User: The target is a phage tail assembly protein from Aliarcobacter butzleri, possibly a single domain of it, and the binder is a nanobody.

Target sequence: MNTTGSEKVKAYIGDMELEFETPLNVGGKEISKITLREPTVEDLEAVEHMESKLRQTYTIIANIGGFTVDEVRKFPSQVFMRLQEKVSPFLF

Starting nanobody: EVQLVESGGGLVQPGRSLTLSCAASGFFFSFLIWGWYRQAPGKQRELVAAISIGNANYADSVKGRFTISRDNAKNSIYLQMNSLRPEDTALYYCAKLFSAGGDGGPSYIPLYWGQGTQVTVSS

This is the structural model for those sequences.
């Protein structure tokens, strides 16, 4: 709780991870874990022109996770929703 | 900022093989999407191959002959070029890619690339 004027924060929260009991198939490759780096303002700027919030989000997830947009668009929606929850604190 | 240095180009005879390397500096290498582009004289720069964590994609003209790979420990990207043809003669660039799409636009937007390495396929 701030009493006046000053706030202490961590500068970086770090990577976010989602681990799978049964591997996710991505373009024919089986993966057991998705790791997303912490987004930067540059990542947000790269998508700001997009009209769809969904498209902004899956484009950010693609580019911070090392996947293509086409790959992320084929994730099971439940996987996508979990990734969106993890990244939401960094988004507008 | 990412800095990219391509190497491994040269003069080779048709039918031979060549391996291009790209040393990438910076951070987050394993999270990034990488590509190789080429530009022949008088032509536009074209995507040759791209690699994500999930998969690799190739231009139709090189499928089955070229293989893109990466080595996260060495922060390096490679292009193995087999069965080279005179039409493969070009300046080859390694690039960091932004993945776009979902709206009918281009799938990749190159953000950074190096100076290139020349490949010449000639008798």
């Amino acid at each position: 709780m701030n009493t006046t004027g000053s706030e202490k924060v961590k500068a970086y929260i770090g990577d976010m991870e989602l681990e799978f009991e049964t591997p996710l198939n991505v373009g024919g490759k089986e993966i057991s874990k998705i790791t997303l780096r912490e987004p930067t303002v540059e990542d947000l700027e790269a998508v700001e022109h997009m009209e769809s919030k969904l498209r902004q989000t899956y484009t950010i997830i693609a580019n911070i996770g090392g996947f293509t947009v086409d790959e992320v668009r084929k994730f099971p929606s439940q996987v996508f929703m979990r990734l969106q929850e993890k990244v939401s604190p960094f988004l507008f | 900022e990412v800095q990219l240095v391509e190497s491994g180009g040269g003069l080779v005879q048709p039918g031979r093989s060549l391996t291009l390397s790209c040393a990438a500096s910076g951070f987050f290498f394993s999270f990034l999407i990488w590509g190789w582009y080429r530009q022949a004289p008088g032509k536009q720069r074209e995507l040759v191959a791209a690699i994500s964590i999930g998969n690799a994609n190739y231009a139709d003209s090189v499928k089955g002959r070229f293989t893109i790979s990466r080595d996260n420990a060495k922060n390096s990207i490679y292009l193995q070029m087999n069965s080279l043809r005179p039409e493969d003669t070009a300046l080859y660039y390694c690039a960091k890619l932004f993945s776009a799409g979902g709206d009918g636009g281009p799938s990749y937007i190159p953000l950074y690339w190096g100076q290139g390495t020349q490949v010449t396929v000639s008798s």

What is the site like?

Advisor: It centers on the target's stretch from Asn63 to Glu71, which offers backbone hydrogen bonds and packing surface, with a helix bearing Arg55 and Thr59 alongside. The nanobody reaches it through its binding loops, CDR1, CDR2 and CDR3. Numbering is sequential along each chain and follows no antibody scheme. All structures and effects here are predicted, and none is measured.

User: What does the swap S99H do to the starting design?

Advisor: Predicted affinity decreases. In CDR3, Ser99 rests against the target's Thr68 and hydrogen bonds to the Val69 backbone, while its own backbone bonds to target Asn63. The histidine design has no reliable pose, but a ring may be too bulky for this spot.

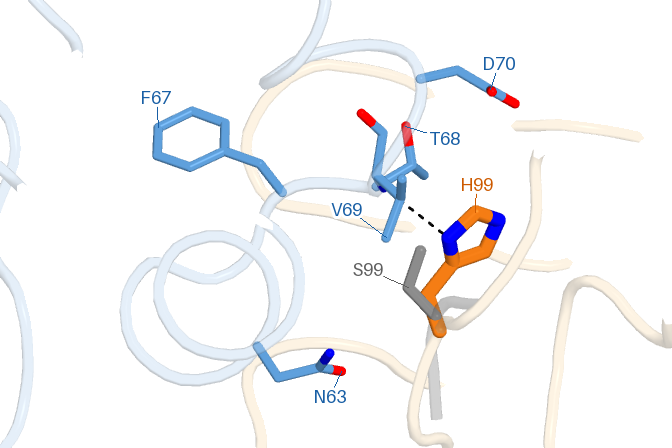
S99H is shown near target Asn63, Thr68 and Val69, with the old side chain gray, the new one orange and target residues blue. Throughout, dashed lines are the polar contacts of just the one model drawn; the text follows the consensus of the predictions, so the two can differ.

User: What about F98Y with Y108K?

Advisor: Predicted affinity decreases sharply. These CDR3 aromatics both supply packing, Phe98 against target Ala46, Thr59 and Asn63, and Tyr108 against target Thr68. Adding a hydroxyl to one ring and trading the other for a flexible charge could disturb that, though the new contacts are uncertain and neither swap can be singled out.

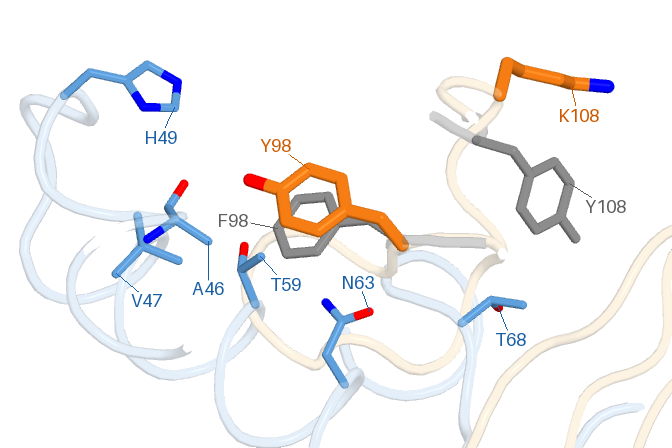
F98Y and Y108K are laid onto the earlier pose beside target Ala46, Thr59, Asn63 and Thr68.

User: And D103T with Y112F?

Advisor: This pair decreases predicted affinity, so the start remains the working design. In CDR3, Asp103 forms a salt bridge with target Arg55, while Tyr112 only grazes target Glu42. Threonine cannot supply that charge, which is a plausible cause, but the design cannot be placed with confidence.

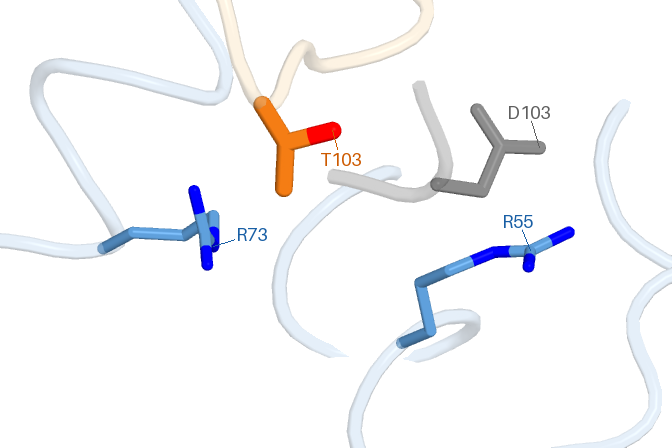
D103T is laid onto the earlier pose near target Arg55 and Arg73.

User: How do F31I and N55G fare together?

Advisor: Predicted affinity increases greatly, and this becomes the working design. Phe31 in CDR1 brushes target Arg37, whereas isoleucine there has no steady contact. In CDR2, Asn55 gives up a hydrogen bond to the target's Gly27 backbone, and the glycine just skims target Glu71.

The gains lie elsewhere in CDR1: binder Phe28, Phe29 and Leu32 now pack against target Tyr12, Arg37 and Ile64, respectively. The smaller residues may let the loops settle differently, with the credit belonging to the pair.

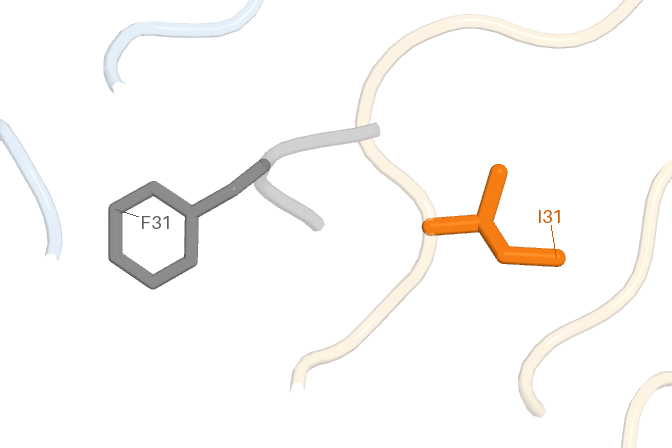
F31I is shown with the old binder laid onto the new pose and no target residue close enough to draw.

User: What happens with A100F and G102I?

Advisor: There is a large decrease in predicted affinity. Both small CDR3 residues lie lightly against target Val69. The new Phe100 makes only glancing contacts, and Ile102 leans on target Arg55. Binder Ile31 gains contacts with target Arg37 and Gly66, but the recently gained CDR1 packing disappears, suggesting that bulk in CDR3 shifts the wider fit.

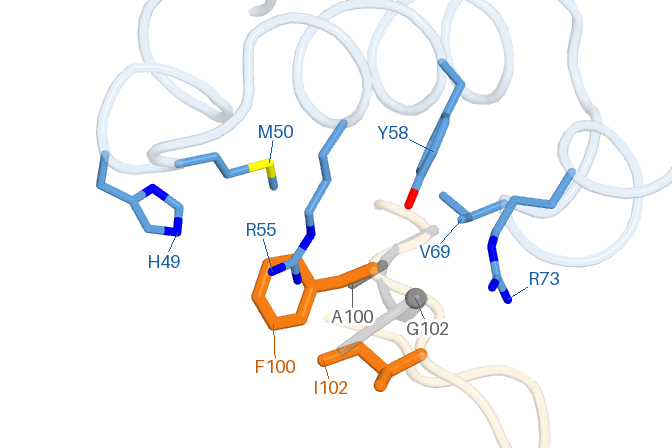
A100F and G102I appear among target Met50, Arg55, Tyr58 and Val69.

User: What does S99F do?

Advisor: Predicted affinity decreases steeply, and no dependable pose emerges. Phenylalanine lacks the hydroxyl that Ser99 offers the target's Val69 backbone, and it needs much more room. As with histidine, a ring seems a poor substitute for a compact polar group.

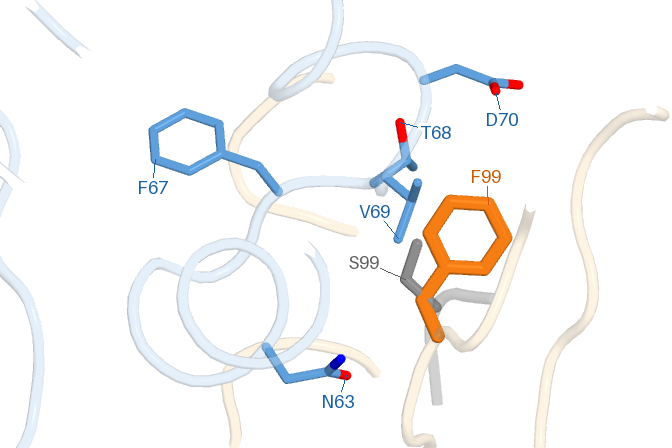
S99F is shown beside target Asn63, Thr68 and Val69.

User: And G105L?

Advisor: Predicted affinity increases, and the working design takes on Leu105. Neither glycine nor leucine holds a steady target contact at this CDR3 position, and binder Gly101 loses its backbone hydrogen bond to target Arg55. The contacts do not explain the gain.

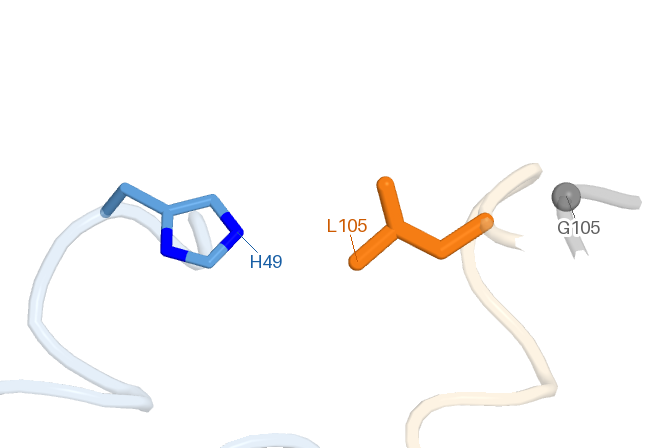
G105L is shown with target His49.

User: How about I53S with G101S?

Advisor: Together they decrease predicted affinity greatly. Ile53 in CDR2 lies against target Gly66 and Phe67 and bonds backbone to backbone with Gly66. Serine keeps these contacts and adds hydrogen bonds to the target backbone at Gly65 and Gly66, but loses the bond to target Lys29. In CDR3, Ser101 bonds to target Arg55 and meets Tyr58, where glycine only grazes Val69.

Meanwhile, binder Phe28, Phe29 and Leu32 lose packing. New hydrogen bonds may not repay that loss, since polar groups must shed water to form them.

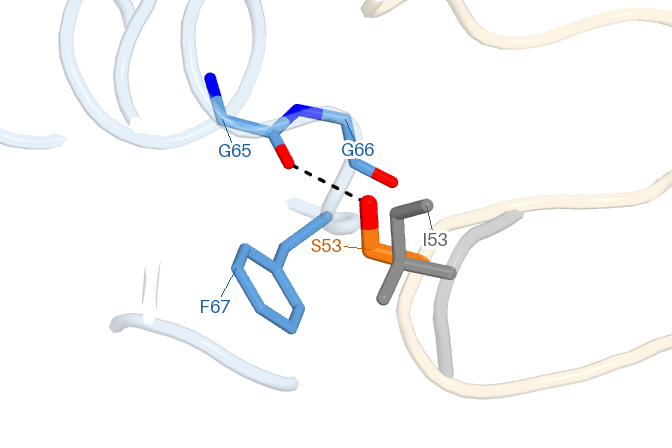
I53S appears against target Gly65, Gly66 and Phe67.

User: What comes of L32S with L105D?

Advisor: Predicted affinity increases, and both swaps enter the working design. Leu32 covers target Ile64, Gly65 and Gly66, while serine hardly reaches Gly66. Asp105, unlike the leucine, packs against target His49 and hydrogen bonds to it, a natural pairing for a carboxylate.

CDR1 also rearranges: binder Phe28 moves from target Tyr12 to Arg37, binder Ile31 settles on target Thr35 and Arg37, and binder Phe29 loses its packing. The new bond, the rearrangement or both could be responsible.

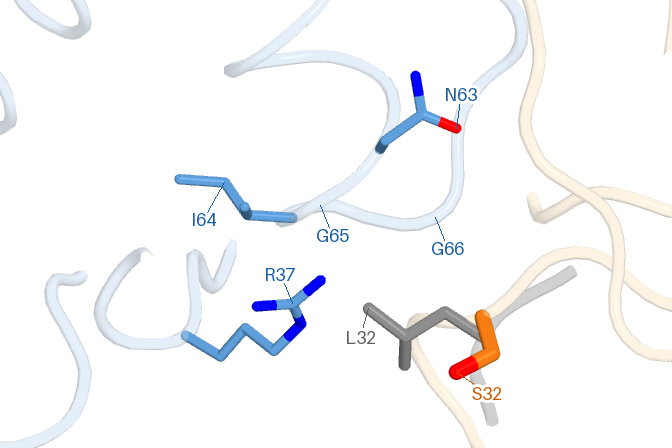
L32S is shown near target Arg37, Ile64, Gly65 and Gly66.

User: What about L97K with S99Y?

Advisor: Predicted affinity decreases substantially. Leu97 in CDR3 brushes target Asn63, and lysine finds no lasting partner. Tyr99 retains the hydrogen bonds seen with serine and packs more widely, reaching target Thr59 and Ala62. However, binder Phe98 loses target Thr59, and binder Asp105 loses its bond to target His49. The added contacts may come at the expense of the loop's existing fit.

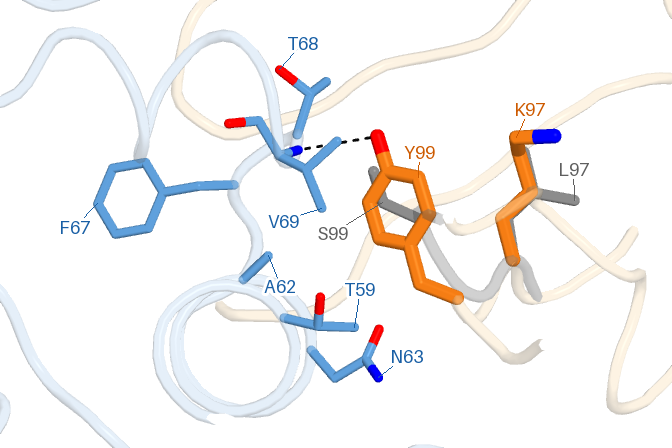
L97K and S99Y appear with target Thr59, Ala62, Asn63, Thr68 and Val69.

User: And F28T alone?

Advisor: Predicted affinity is about the same, and the working design keeps Phe28. Its ring rests on target Arg37, which threonine scarcely touches, and the swap also costs binder Ile31 its contact with target Thr35. Those contacts appear dispensable.

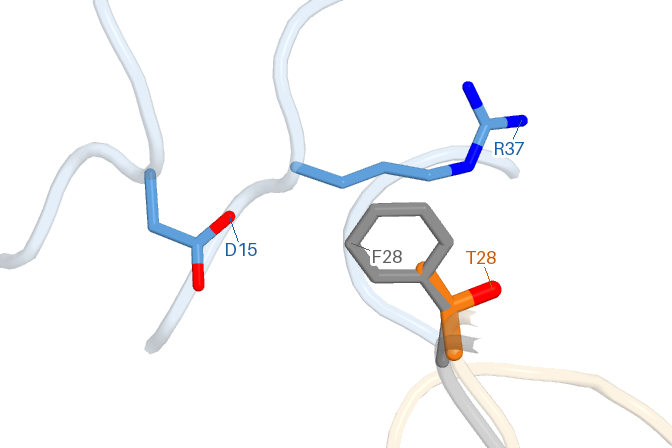
F28T is shown beside target Asp15 and Arg37.

User: What do F28P and G54I do?

Advisor: They leave predicted affinity essentially unchanged, and neither is kept. Proline gives up most of the contact with target Arg37. In CDR2, Ile54 packs against target Val26, Lys29, Phe67 and Glu71, which glycine only skims, while binder Ile31 loses target Thr35 and Gly65. Gains and losses may cancel, or each may matter little.

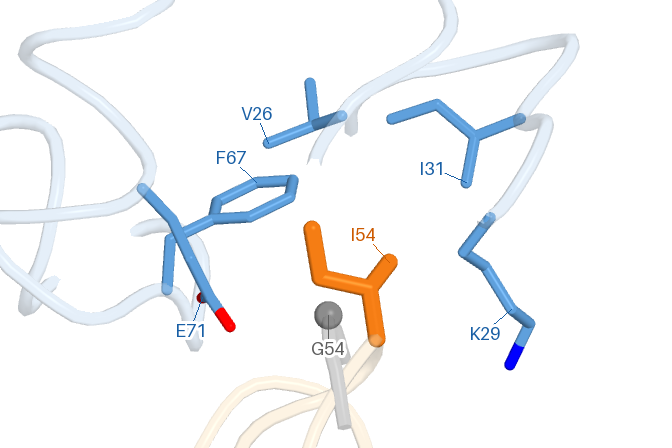
G54I appears among target Val26, Lys29, Phe67 and Glu71.

User: How does F28M with A100L compare?

Advisor: Predicted affinity decreases. Met28 packs against target Arg37 as phenylalanine does, and Leu100, like alanine, makes only faint contact around target Val69. Binder Asp105 loses its hydrogen bond to target His49, perhaps because the leucine nudges CDR3.

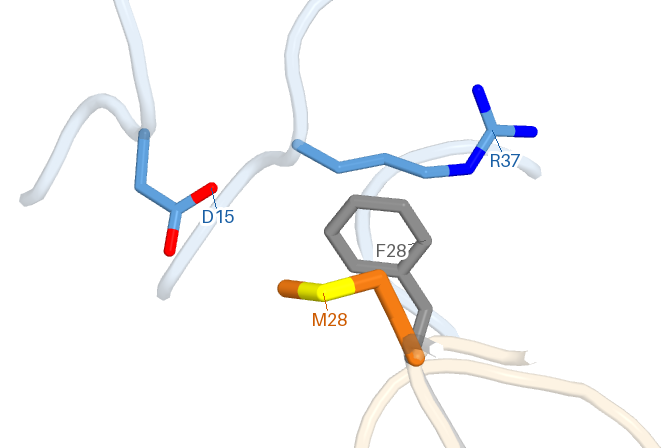
F28M is shown near target Asp15 and Arg37.

User: And G101A with Y108K?

Advisor: A large decrease in predicted affinity follows, with no trustworthy pose. Binder Gly101 only grazes target Arg55, but may allow a backbone shape that alanine resists. Lysine removes the ring that rests on target Thr68. Both designs containing Y108K fare badly, which casts suspicion on it without isolating it.

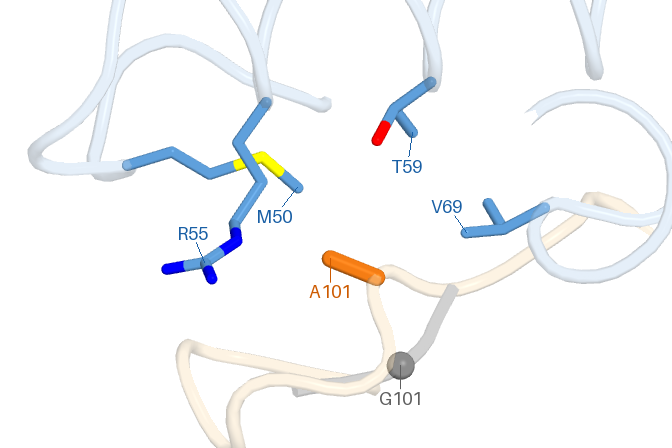
G101A appears with target Met50, Arg55, Thr59 and Val69.

User: What about I31L with I53P?

Advisor: Predicted affinity decreases sharply. Both binder isoleucines bond backbone to backbone with target Gly66, with Ile31 packing against target Thr35, Arg37 and Gly65, and Ile53 against target Gly66 and Phe67. The new pose is uncertain, but proline has no backbone NH and leucine branches differently, so either could upset this pairing.

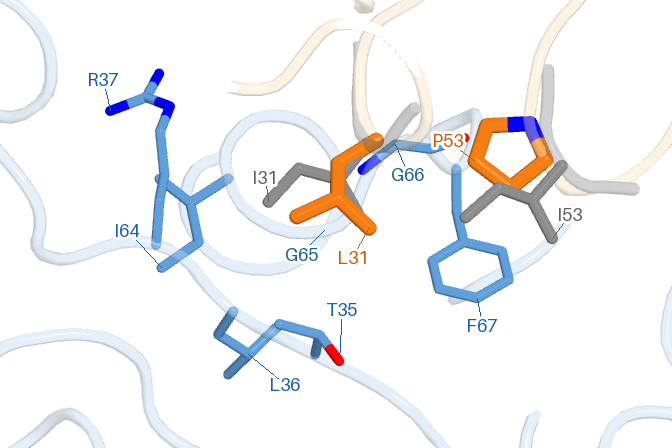
I31L and I53P are laid onto the earlier pose near target Thr35, Arg37, Gly66 and Phe67.

User: How do G54D and G102R fare?

Advisor: They decrease predicted affinity by a wide margin, leaving the binder's placement unclear. Binder Gly54 lies lightly against a patch including target Val26, Phe67 and Glu71, and binder Gly102 brushes target Arg55. Each swap could bring like charges together, aspartate near glutamate and arginine near arginine.

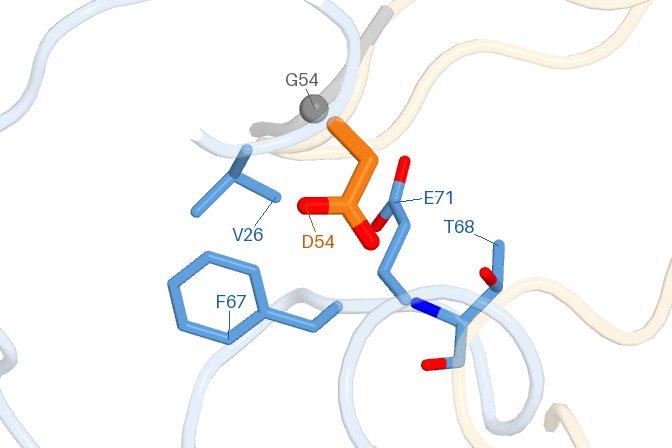
G54D is laid onto the earlier pose beside target Val26, Phe67, Thr68 and Glu71.

User: What happens with I33A and S99A?

Advisor: Predicted affinity decreases greatly, and the new contacts cannot be read reliably. Ile33 in CDR1 covers target Gly66 and Phe67, and Ser99 bonds to the target's Val69 backbone. Alanine shortens the first and removes the second's hydroxyl, probably weakening the center of the interface.

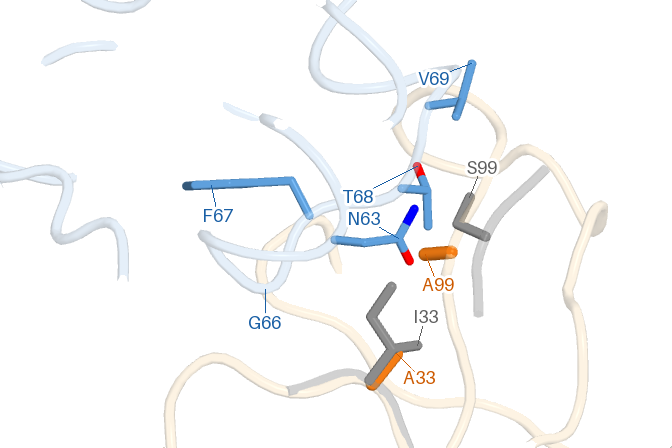
I33A and S99A are laid onto the earlier pose with target Asn63, Gly66, Phe67 and Val69.

User: And F98Y with S99D?

Advisor: This design shows a decrease in predicted affinity. Tyr98 keeps the packing against target Ala46, Thr59 and Asn63, and Asp99 keeps the bonds to target Asn63 and Val69. Binder Asp105, however, loses its bond to target His49. That loss, or the cost of partly burying more polar groups, may account for the result.

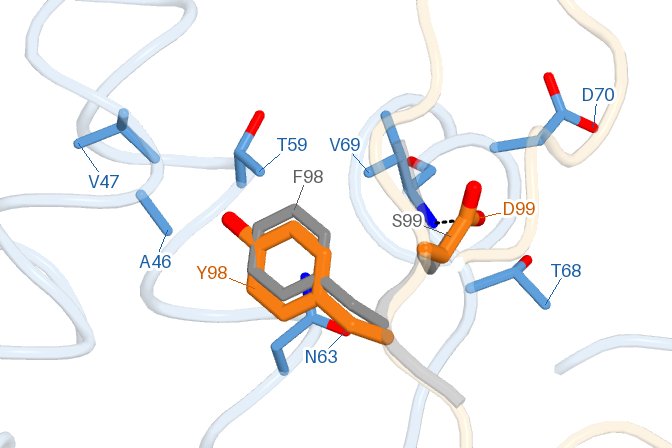
F98Y and S99D appear beside target Ala46, Thr59, Asn63 and Val69.

User: What does I33Q do?

Advisor: Predicted affinity decreases steeply. Glutamine still meets target Gly66 and adds hydrogen bonds to target Asn63 and the Phe67 backbone, but loses isoleucine's packing against Phe67. Binder Ile31 also slips off target Thr35 and Gly65. This lone swap suggests that position 33 needs nonpolar packing more than extra hydrogen bonds.

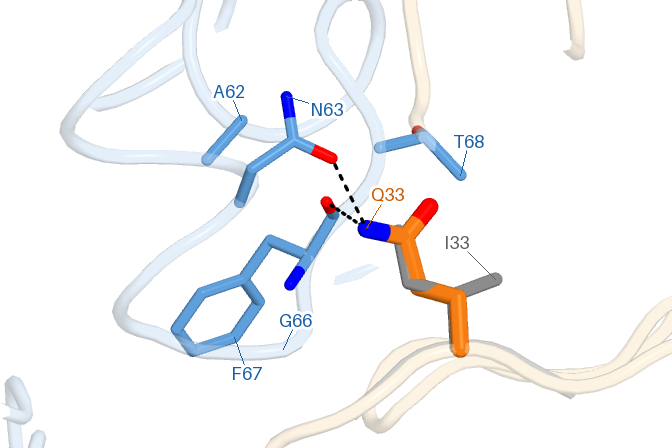
I33Q is shown with target Asn63, Gly66 and Phe67.

User: Which design is best overall?

Advisor: It is the working design carrying F31I, L32S, N55G and G105D, with a large increase in predicted affinity over the start and a confidently modelled interface.

Final sequence: EVQLVESGGGLVQPGRSLTLSCAASGFFFSISIWGWYRQAPGKQRELVAAISIGGANYADSVKGRFTISRDNAKNSIYLQMNSLRPEDTALYYCAKLFSAGGDGDPSYIPLYWGQGTQVTVSS

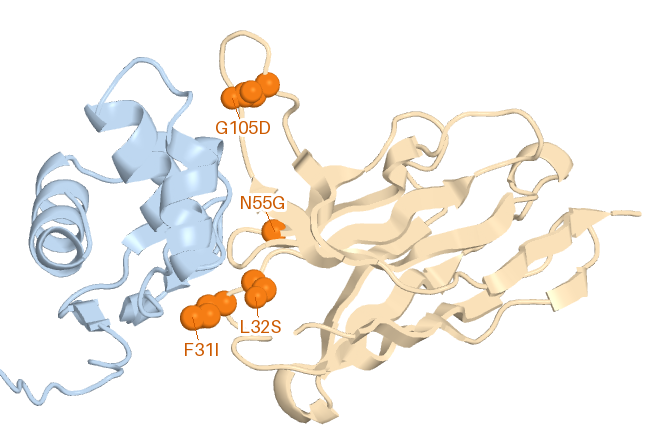
The whole final complex shows the target in pale blue and the binder in pale orange, with side chains that differ from the start as orange spheres.

User: What does this target want from a binder?

Advisor: The predictions favor a close fit along the target's Asn63 to Glu71 stretch. Binder Ile31 and Ile53 pair with the backbone of target Gly66, nonpolar Ile33 covers target Phe67, and small, polar Ser99 bonds to target Asn63 and Val69. Single swaps support Ile33 and Ser99 most directly. Binder Ser52 bonds to target Glu71 but is never varied.

Around that core, paired swaps suggest keeping the binder's aromatic Phe98 and Tyr108, small residues at 32, 55 and 100 to 102, and aspartates at 103 and 105, the latter facing target His49. Binder position 28 is more tolerant.

The predictions disfavor rings at binder position 99, glutamine at 33, and designs that put proline in the backbone pairing or like charges near target Arg55 and Glu71. Extra contacts are not expected to help when they displace the packing already there.